An exposed strand edge poses two chemical problems for a binder: its backbone needs hydrogen-bond partners, and the mixed polar and nonpolar surface beside it needs matching side chains. The target here, 4-hydroxybenzoyl-CoA thioesterase from an Acidimicrobiaceae bacterium, presents such an edge next to a helix. All structures are modeled, and every effect on binding is a prediction drawn from them.

Target sequence: MTYSHEVRIRYADCDMQGVVYNAHYLTFVDDAFDCWLRSLDLAFEEVYGWEVMLKKAEITWQTPVKFANKLQIRCEIESWGNTSFTVHFEGKVEDEPSFITSVIYVCVDHENYRPIPVPQELHDHLATAQNS

Starting 80-residue binder: NEEERRNRPAVRVTVKRDPDNPGQFTAIYEFFDLEEATAEARRVARAFGEELLDELKALPEDALELTGSLTVAEIEERLQ

Predicted starting complex, target first:
């Protein structure tokens, strides 16, 4: 089962026509992934000595999101690399596709920001959550 | 040195129009310096991408892509 995150669209997120600014979508994605990690007890960098850093993000906007819409963002692991992994995000409003996003994250040492192999605890918690 | 660090590229942003669906756009953000890819730097990059997207939308539909980049210094300037 994939992780799903709901965003309540505020008036401040929107232009004069009630349409969400494109720049906010990646903030919603960042929040969704952070919430996913927190739900798995993976958001405490000082405990683990590593961090996850965004290397590359690609977003394609489909149907605009408007004020008062309930945006659902589905998160799933797309692929695993040695020091990196890719997360797929799919946004929908009432089953209407809103956007798709692919993000490459790199695992780094918390103190020096050099890439490290994906930590076993990170991989196992995310892989288990996705298969559950 | 500090001058060399500040001149390093930090982020590249490419915005694209779908040639088969001109109302559909894609943005690609790529960070080259992980130490500088902070939450604040990501906010600057998103705002920069919005500027590029607005420029692309204002161009004729056969203009399919714009690319821009910011150095570490340029990100720092936009944070102030």
């Amino acid at each position: 089962m994939t992780y799903s995150h709901e965003v309540r669209i505020r008036y401040a997120d929107c232009d004069m026509q009630g349409v969400v600014y494109n720049a906010h979508y990646l903030t919603f994605v960042d929040d969704a992934f952070d919430c996913w990690l927190r739900s798995l007890d993976l958001a405490f960098e000082e405990v683990y000595g590593w961090e996850v850093m965004l290397k590359k993000a690609e977003i394609t906007w489909q149907t605009p999101v408007k004020f008062a819409n309930k945006l659902q963002i589905r998160c799933e692991i797309e692929s695993w690399g040695n020091t990196s992994f890719t997360v797929h995000f799919e946004g929908k409003v009432e089953d209407e596709p809103s956007f798709i996003t692919s993000v490459i994250y790199v695992c780094v040492d918390h103190e020096n920001y050099r890439p490290i192999p994906v930590p076993q605890e990170l991989h196992d918690h995310l892989a288990t959550a996705q298969n559950s | 040195n500090e001058e060399e660090r500040r001149n390093r590229p930090a982020v590249r942003v490419t915005v694209k129009r779908d040639p088969d669906n001109p109302g559909q756009f894609t943005a690609i953000y790529e960070f080259f310096d992980l130490e500088e890819a902070t939450a604040e730097a990501r906010r600057v990059a998103r705002a920069f991408g919005e500027e590029l997207l607005d420029e692309l939308k204002a161009l004729p539909e056969d203009a399919l892509e714009l690319t821009g980049s910011l150095t570490v210094a340029e990100i720092e300037e936009r944070l102030q």

Binder strand 2 pairs through F25, A27, Y29 and F31 with the backbone of target W61, I59, A57 and K55. Binder helix 2 lies against the target helix running from N22 to D30. Each mutant is compared with the parent, the best design up to that point, and replacements are carried forward only where stated.

A37->L in the binder produces predicted binding equivalent to the parent's. Both side chains only graze target M53 and L54 from this loop position. Binder R42 loses its salt bridge to target D30, at no evident net cost.

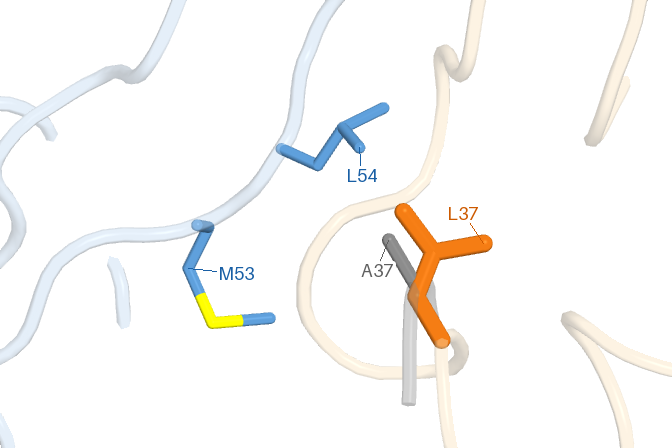
A37->L near target M53 and L54, with the old side chain in gray, the new one in orange and target residues in blue. Each close-up shows one of several predicted models, with close polar atoms joined by dashes; the text goes by what most predictions agree on, which may be fewer bonds.

For the L53->W mutant, the computed affinity declines. Leucine in helix 2 rests against target N22 and W61, whereas tryptophan loses W61 and only brushes N22. The indole is probably too bulky for that space. The salt bridge from binder R46 to target D30 also disappears.

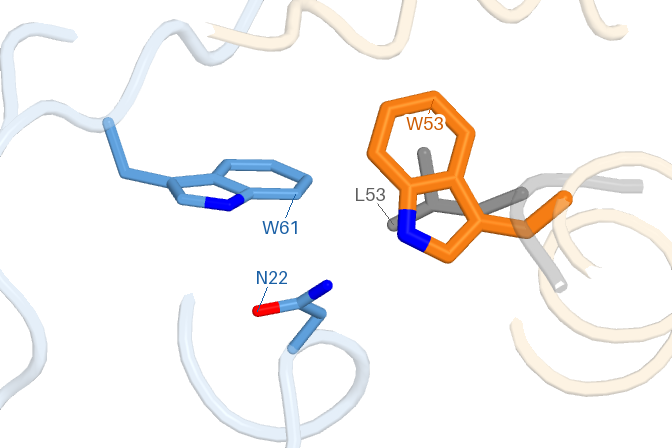
L53->W with target N22 and W61.

When Y29->F and E74->Q are introduced into the parent, predicted binding is essentially unchanged. Phenylalanine keeps the packing against target L26 and the backbone bond to target A57. Position 74, in helix 3, has no lasting contact with the target in either form.

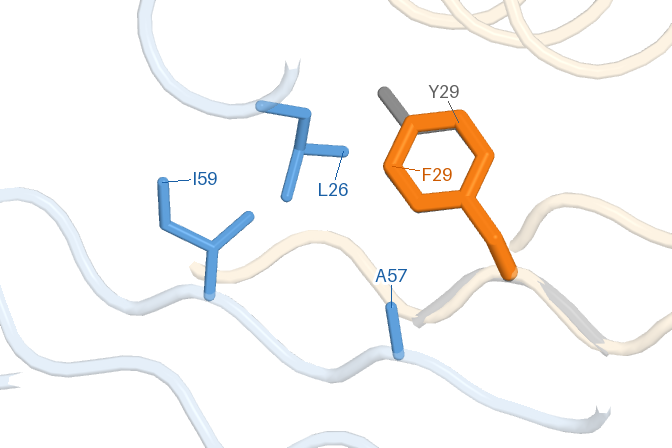
Y29->F with target L26, A57 and I59.

Against the parent, Y29->F alone is predicted to leave the binder no better or worse. The same contacts persist, so the tyrosine hydroxyl appears dispensable.

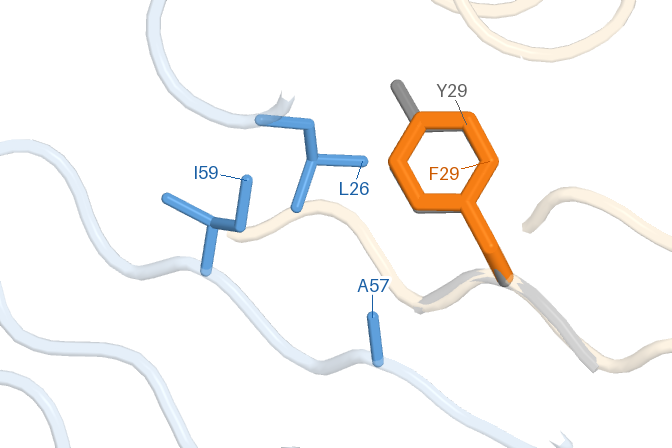
Y29->F with target L26, A57 and I59.

After E35->W, the binder is expected to bind as before. The loop glutamate lies against target Y113, while tryptophan finds no stable partner, which suggests that this contact contributes little.

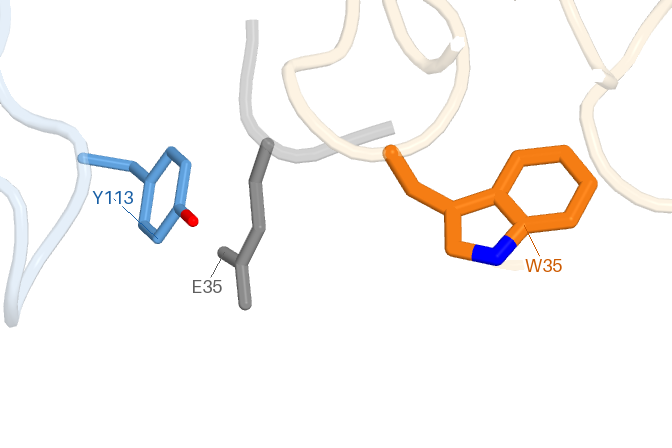
E35->W with target Y113.

Of the parent and the R42->M, L53->F mutant, neither is predicted to bind better. Methionine in helix 2 gives up arginine's salt bridge to target D30 and packing on target L54, and binder R46 loses its bridge too. Phenylalanine leaves target N22 but stays on W61. The charge pairs seem expendable, although the replacements could offset each other.

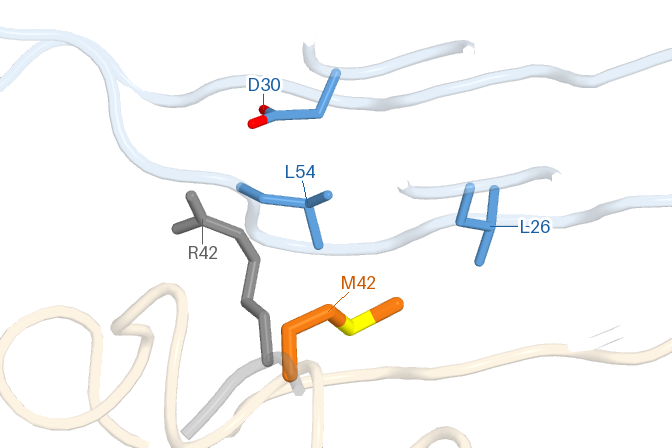
R42->M with target L26, D30 and L54.

T26->W produces much looser predicted binding than the parent shows. Threonine on strand 2 hydrogen-bonds to target T60 and packs against target E58. Tryptophan merely leans on T60, displacing that residue's contact with binder Q24. A small, β-branched side chain with a hydroxyl probably suits both the strand and its polar neighbors.

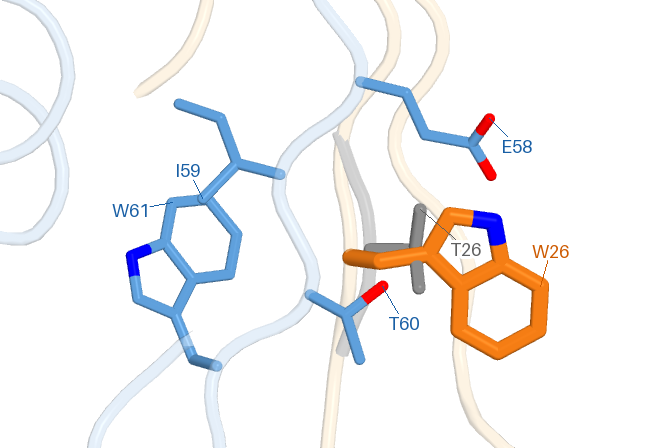
T26->W with target E58, I59, T60 and W61.

For the E50->Q mutant, the computed affinity improves, and it becomes the parent. Glutamate in helix 2 contacts target A23 and hydrogen-bonds to its backbone; glutamine does both with target N22 as well. Binder K57 also gains a hydrogen bond to target N22, and binder L34 reaches target M53. The neutral amide can both donate and accept hydrogen bonds and is cheaper to bury than a carboxylate, which may explain the gain.

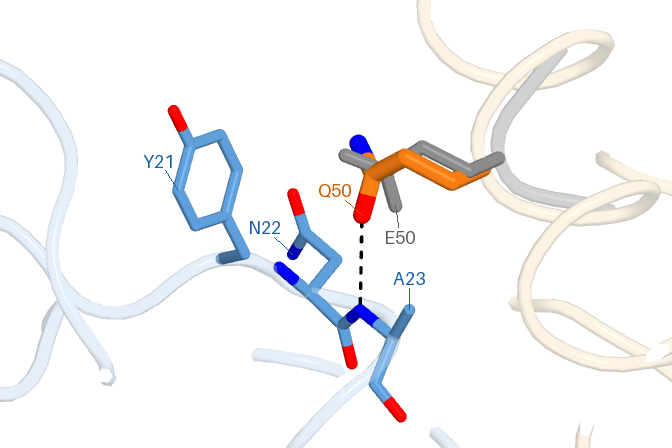
E50->Q with target Y21, N22 and A23.

When A27->Y and Q50->Y are introduced into the parent, predicted binding is greatly weakened. Y27 retains alanine's backbone bond to target I59 and contact with target W61, but binder L53 loses W61, suggesting crowding. Y50 touches target N22 without glutamine's hydrogen bonds. Either replacement could be responsible.

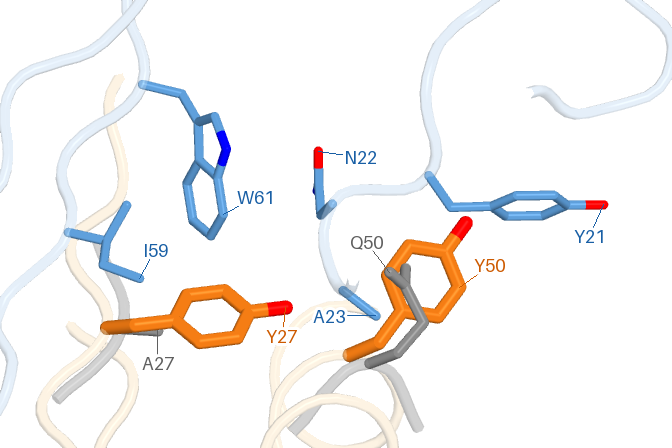
A27->Y and Q50->Y with target Y21, N22, A23, I59 and W61.

Against the parent, A27->E is predicted to make a far poorer binder. Position 27 keeps its contacts, yet binder L53 again loses target W61, and binder I28 loses target K56. There appears to be little room here, and placing a charge against an indole probably adds to the cost.

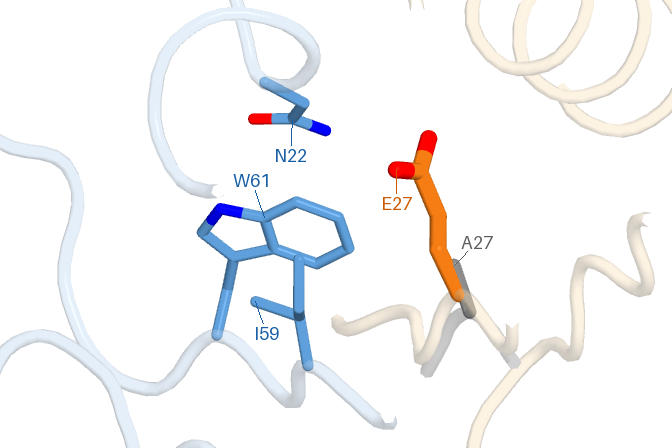
A27->E with target N22, I59 and W61.

After T26->L and E35->I, the binder is expected to bind more loosely. Isoleucine preserves the contact with target Y113. Leucine, like tryptophan at position 26, forfeits the hydrogen bond to target T60 and the packing on target E58. It is the likelier cause, though the pair is not separated.

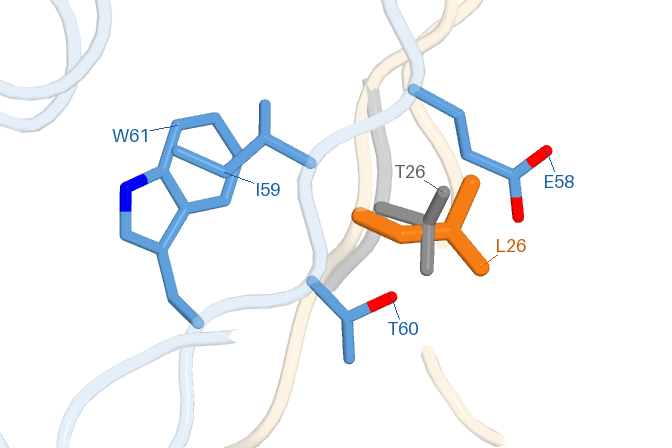
T26->L with target E58, I59, T60 and W61.

Of the parent and the R42->S, L53->Y mutant, the better predicted binder is the parent. Serine only skims target D30, with no salt bridge, and tyrosine keeps target N22 but loses W61. Since the earlier mutant with M42 and F53 keeps W61 and holds level, losing that residue is a plausible cause, but blame cannot be assigned firmly.

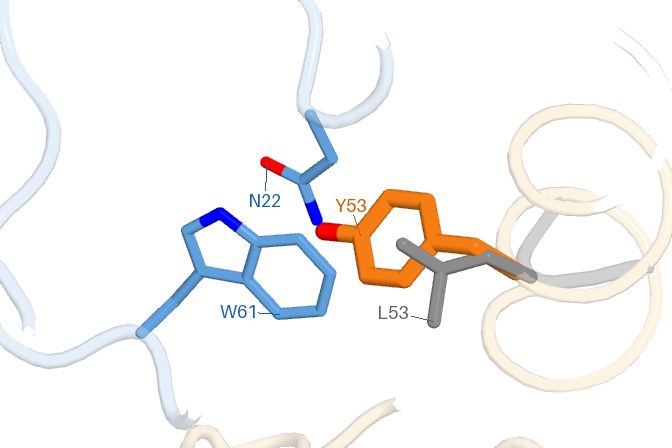
L53->Y with target N22 and W61.

F31->W with R46->V produces predicted binding equivalent to the parent's. Tryptophan maintains the backbone bonds to target K55 and shifts its packing from target L54 to K55. Valine in helix 2 keeps target L26 but drops arginine's hydrogen bond to target T27 and salt bridge to D30, again suggesting that the charge is not essential.

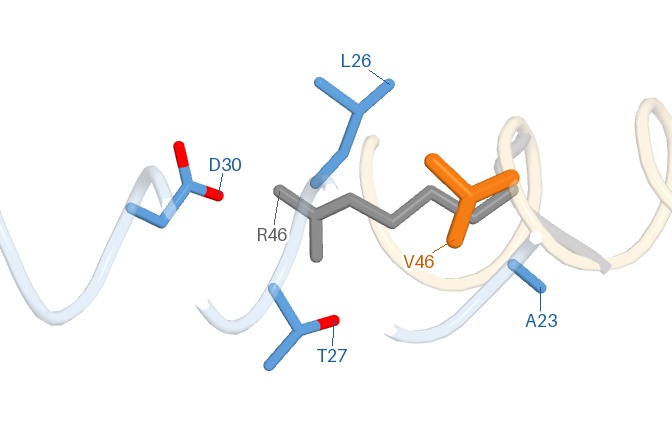
R46->V with target A23, L26, T27 and D30.

For the F31->W, R46->Y mutant, the computed affinity improves, and both replacements pass into the new parent. W31 holds the backbone bonds to target K55 but does not pack on L54. Y46 lies along target A23, L26, T27 and D30, trading the salt bridge for a hydrogen bond to D30. The preceding mutant differs only at position 46, so tyrosine makes the difference, probably by covering the helix face while still satisfying the carboxylate. The bond from binder K57 to target N22 is lost despite the gain.

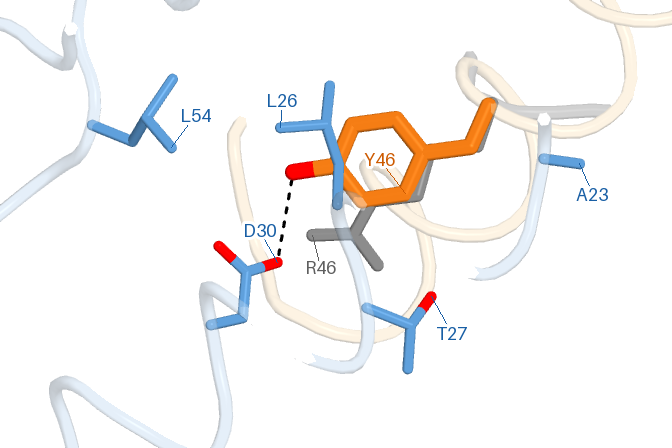
R46->Y with target A23, L26, T27, D30 and L54.

When L53->V is introduced into the parent, predicted binding is essentially unchanged. Valine loses target N22 but retains W61, consistent with W61 being the more important partner.

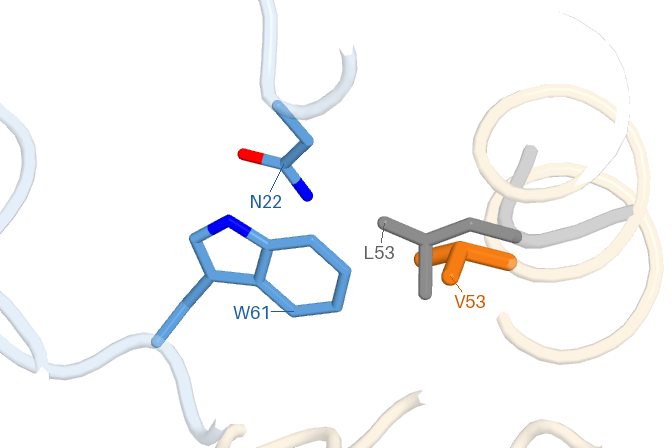
L53->V with target N22 and W61.

Against the parent, Y29->W is predicted to leave the binder about as effective. The larger ring keeps target L26 and the backbone bond to A57, and also reaches target I59, without evident benefit.

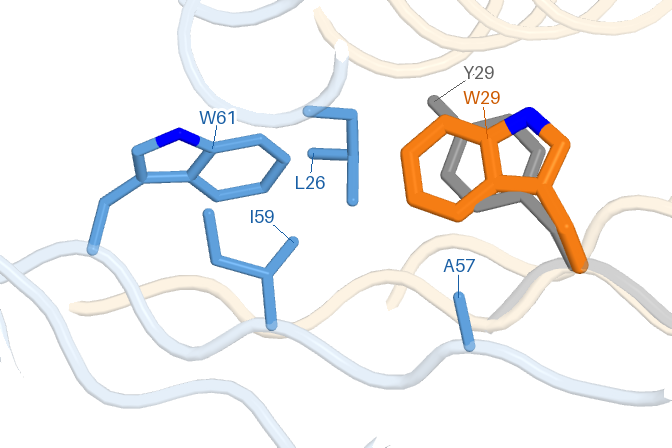
Y29->W with target L26, A57 and I59.

After P9->V and W31->F, the binder is expected to bind as before. Loop position 9 makes no persistent target contact either way. The restored phenylalanine packs against target L54 and K55 and keeps the backbone bonds, so tryptophan seems unnecessary to the earlier gain.

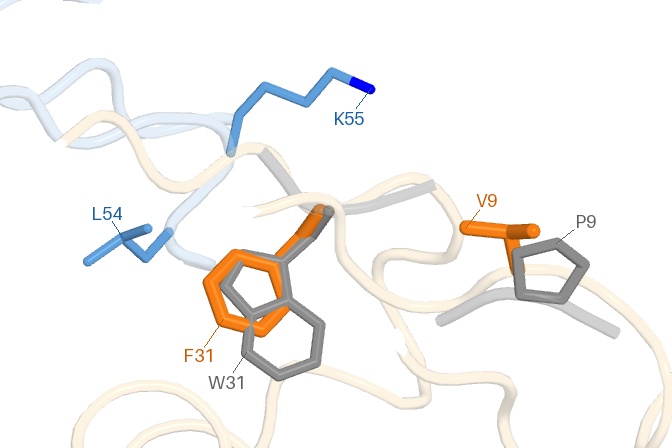
W31->F and P9->V with target L54 and K55.

Of the parent and the A47->D mutant, neither is predicted to bind better. Both side chains sit on helix 2 at the fringe of target A23, where the new charge can probably remain solvated.

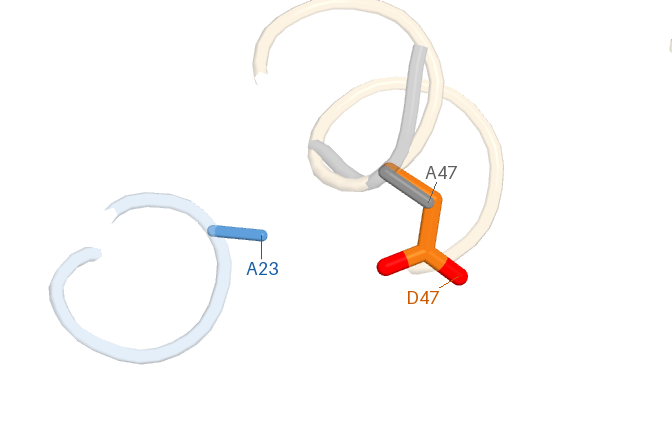
A47->D with target A23.

A27->G with E35->S produces predicted binding equivalent to the parent's. Glycine loses target W61 but keeps the backbone bond to I59, and serine still touches target Y113. Position 27 apparently tolerates shrinking better than enlargement.

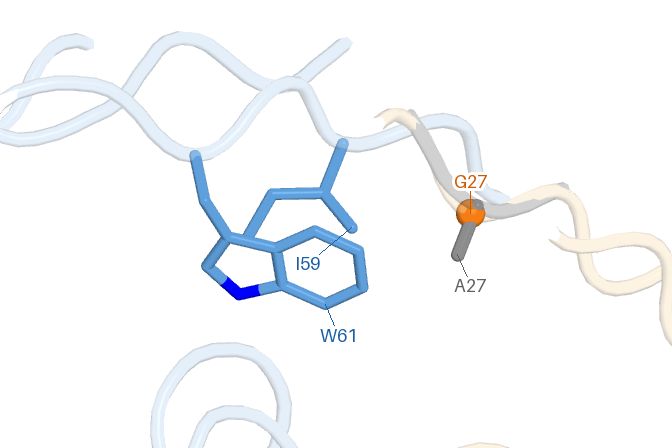
A27->G with target I59 and W61.

The best design overall carries F31->W, R46->Y and E50->Q. It is predicted to bind far better than the starting binder, and its interface is modeled with confidence.

Final sequence: NEEERRNRPAVRVTVKRDPDNPGQFTAIYEWFDLEEATAEARRVAYAFGQELLDELKALPEDALELTGSLTVAEIEERLQ

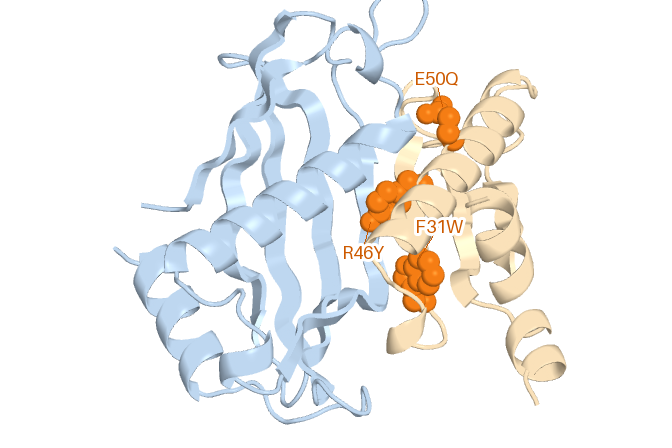
The final complex, with the target in pale blue, the binder in pale orange and side chains that differ from the start as orange spheres.

The predictions favor a binder strand paired with target K55 through W61, with threonine at binder position 26 to hydrogen-bond to target T60 and a very small residue at 27 beside target W61. Binder position 29 accepts phenylalanine, tyrosine or tryptophan, and 31 accepts phenylalanine or tryptophan. On the binder helix, they favor tyrosine at 46, spanning target A23 to D30; glutamine at 50, bonded to the backbone of target N22 and A23; and leucine, valine or perhaps phenylalanine at 53, in contact with target W61. Salt bridges to target D30 appear optional, and binder positions 35, 37 and 47 tolerate the replacements tested. The models argue against large hydrophobic residues at binder position 26, bulk or negative charge at 27, and tryptophan or probably tyrosine at 53.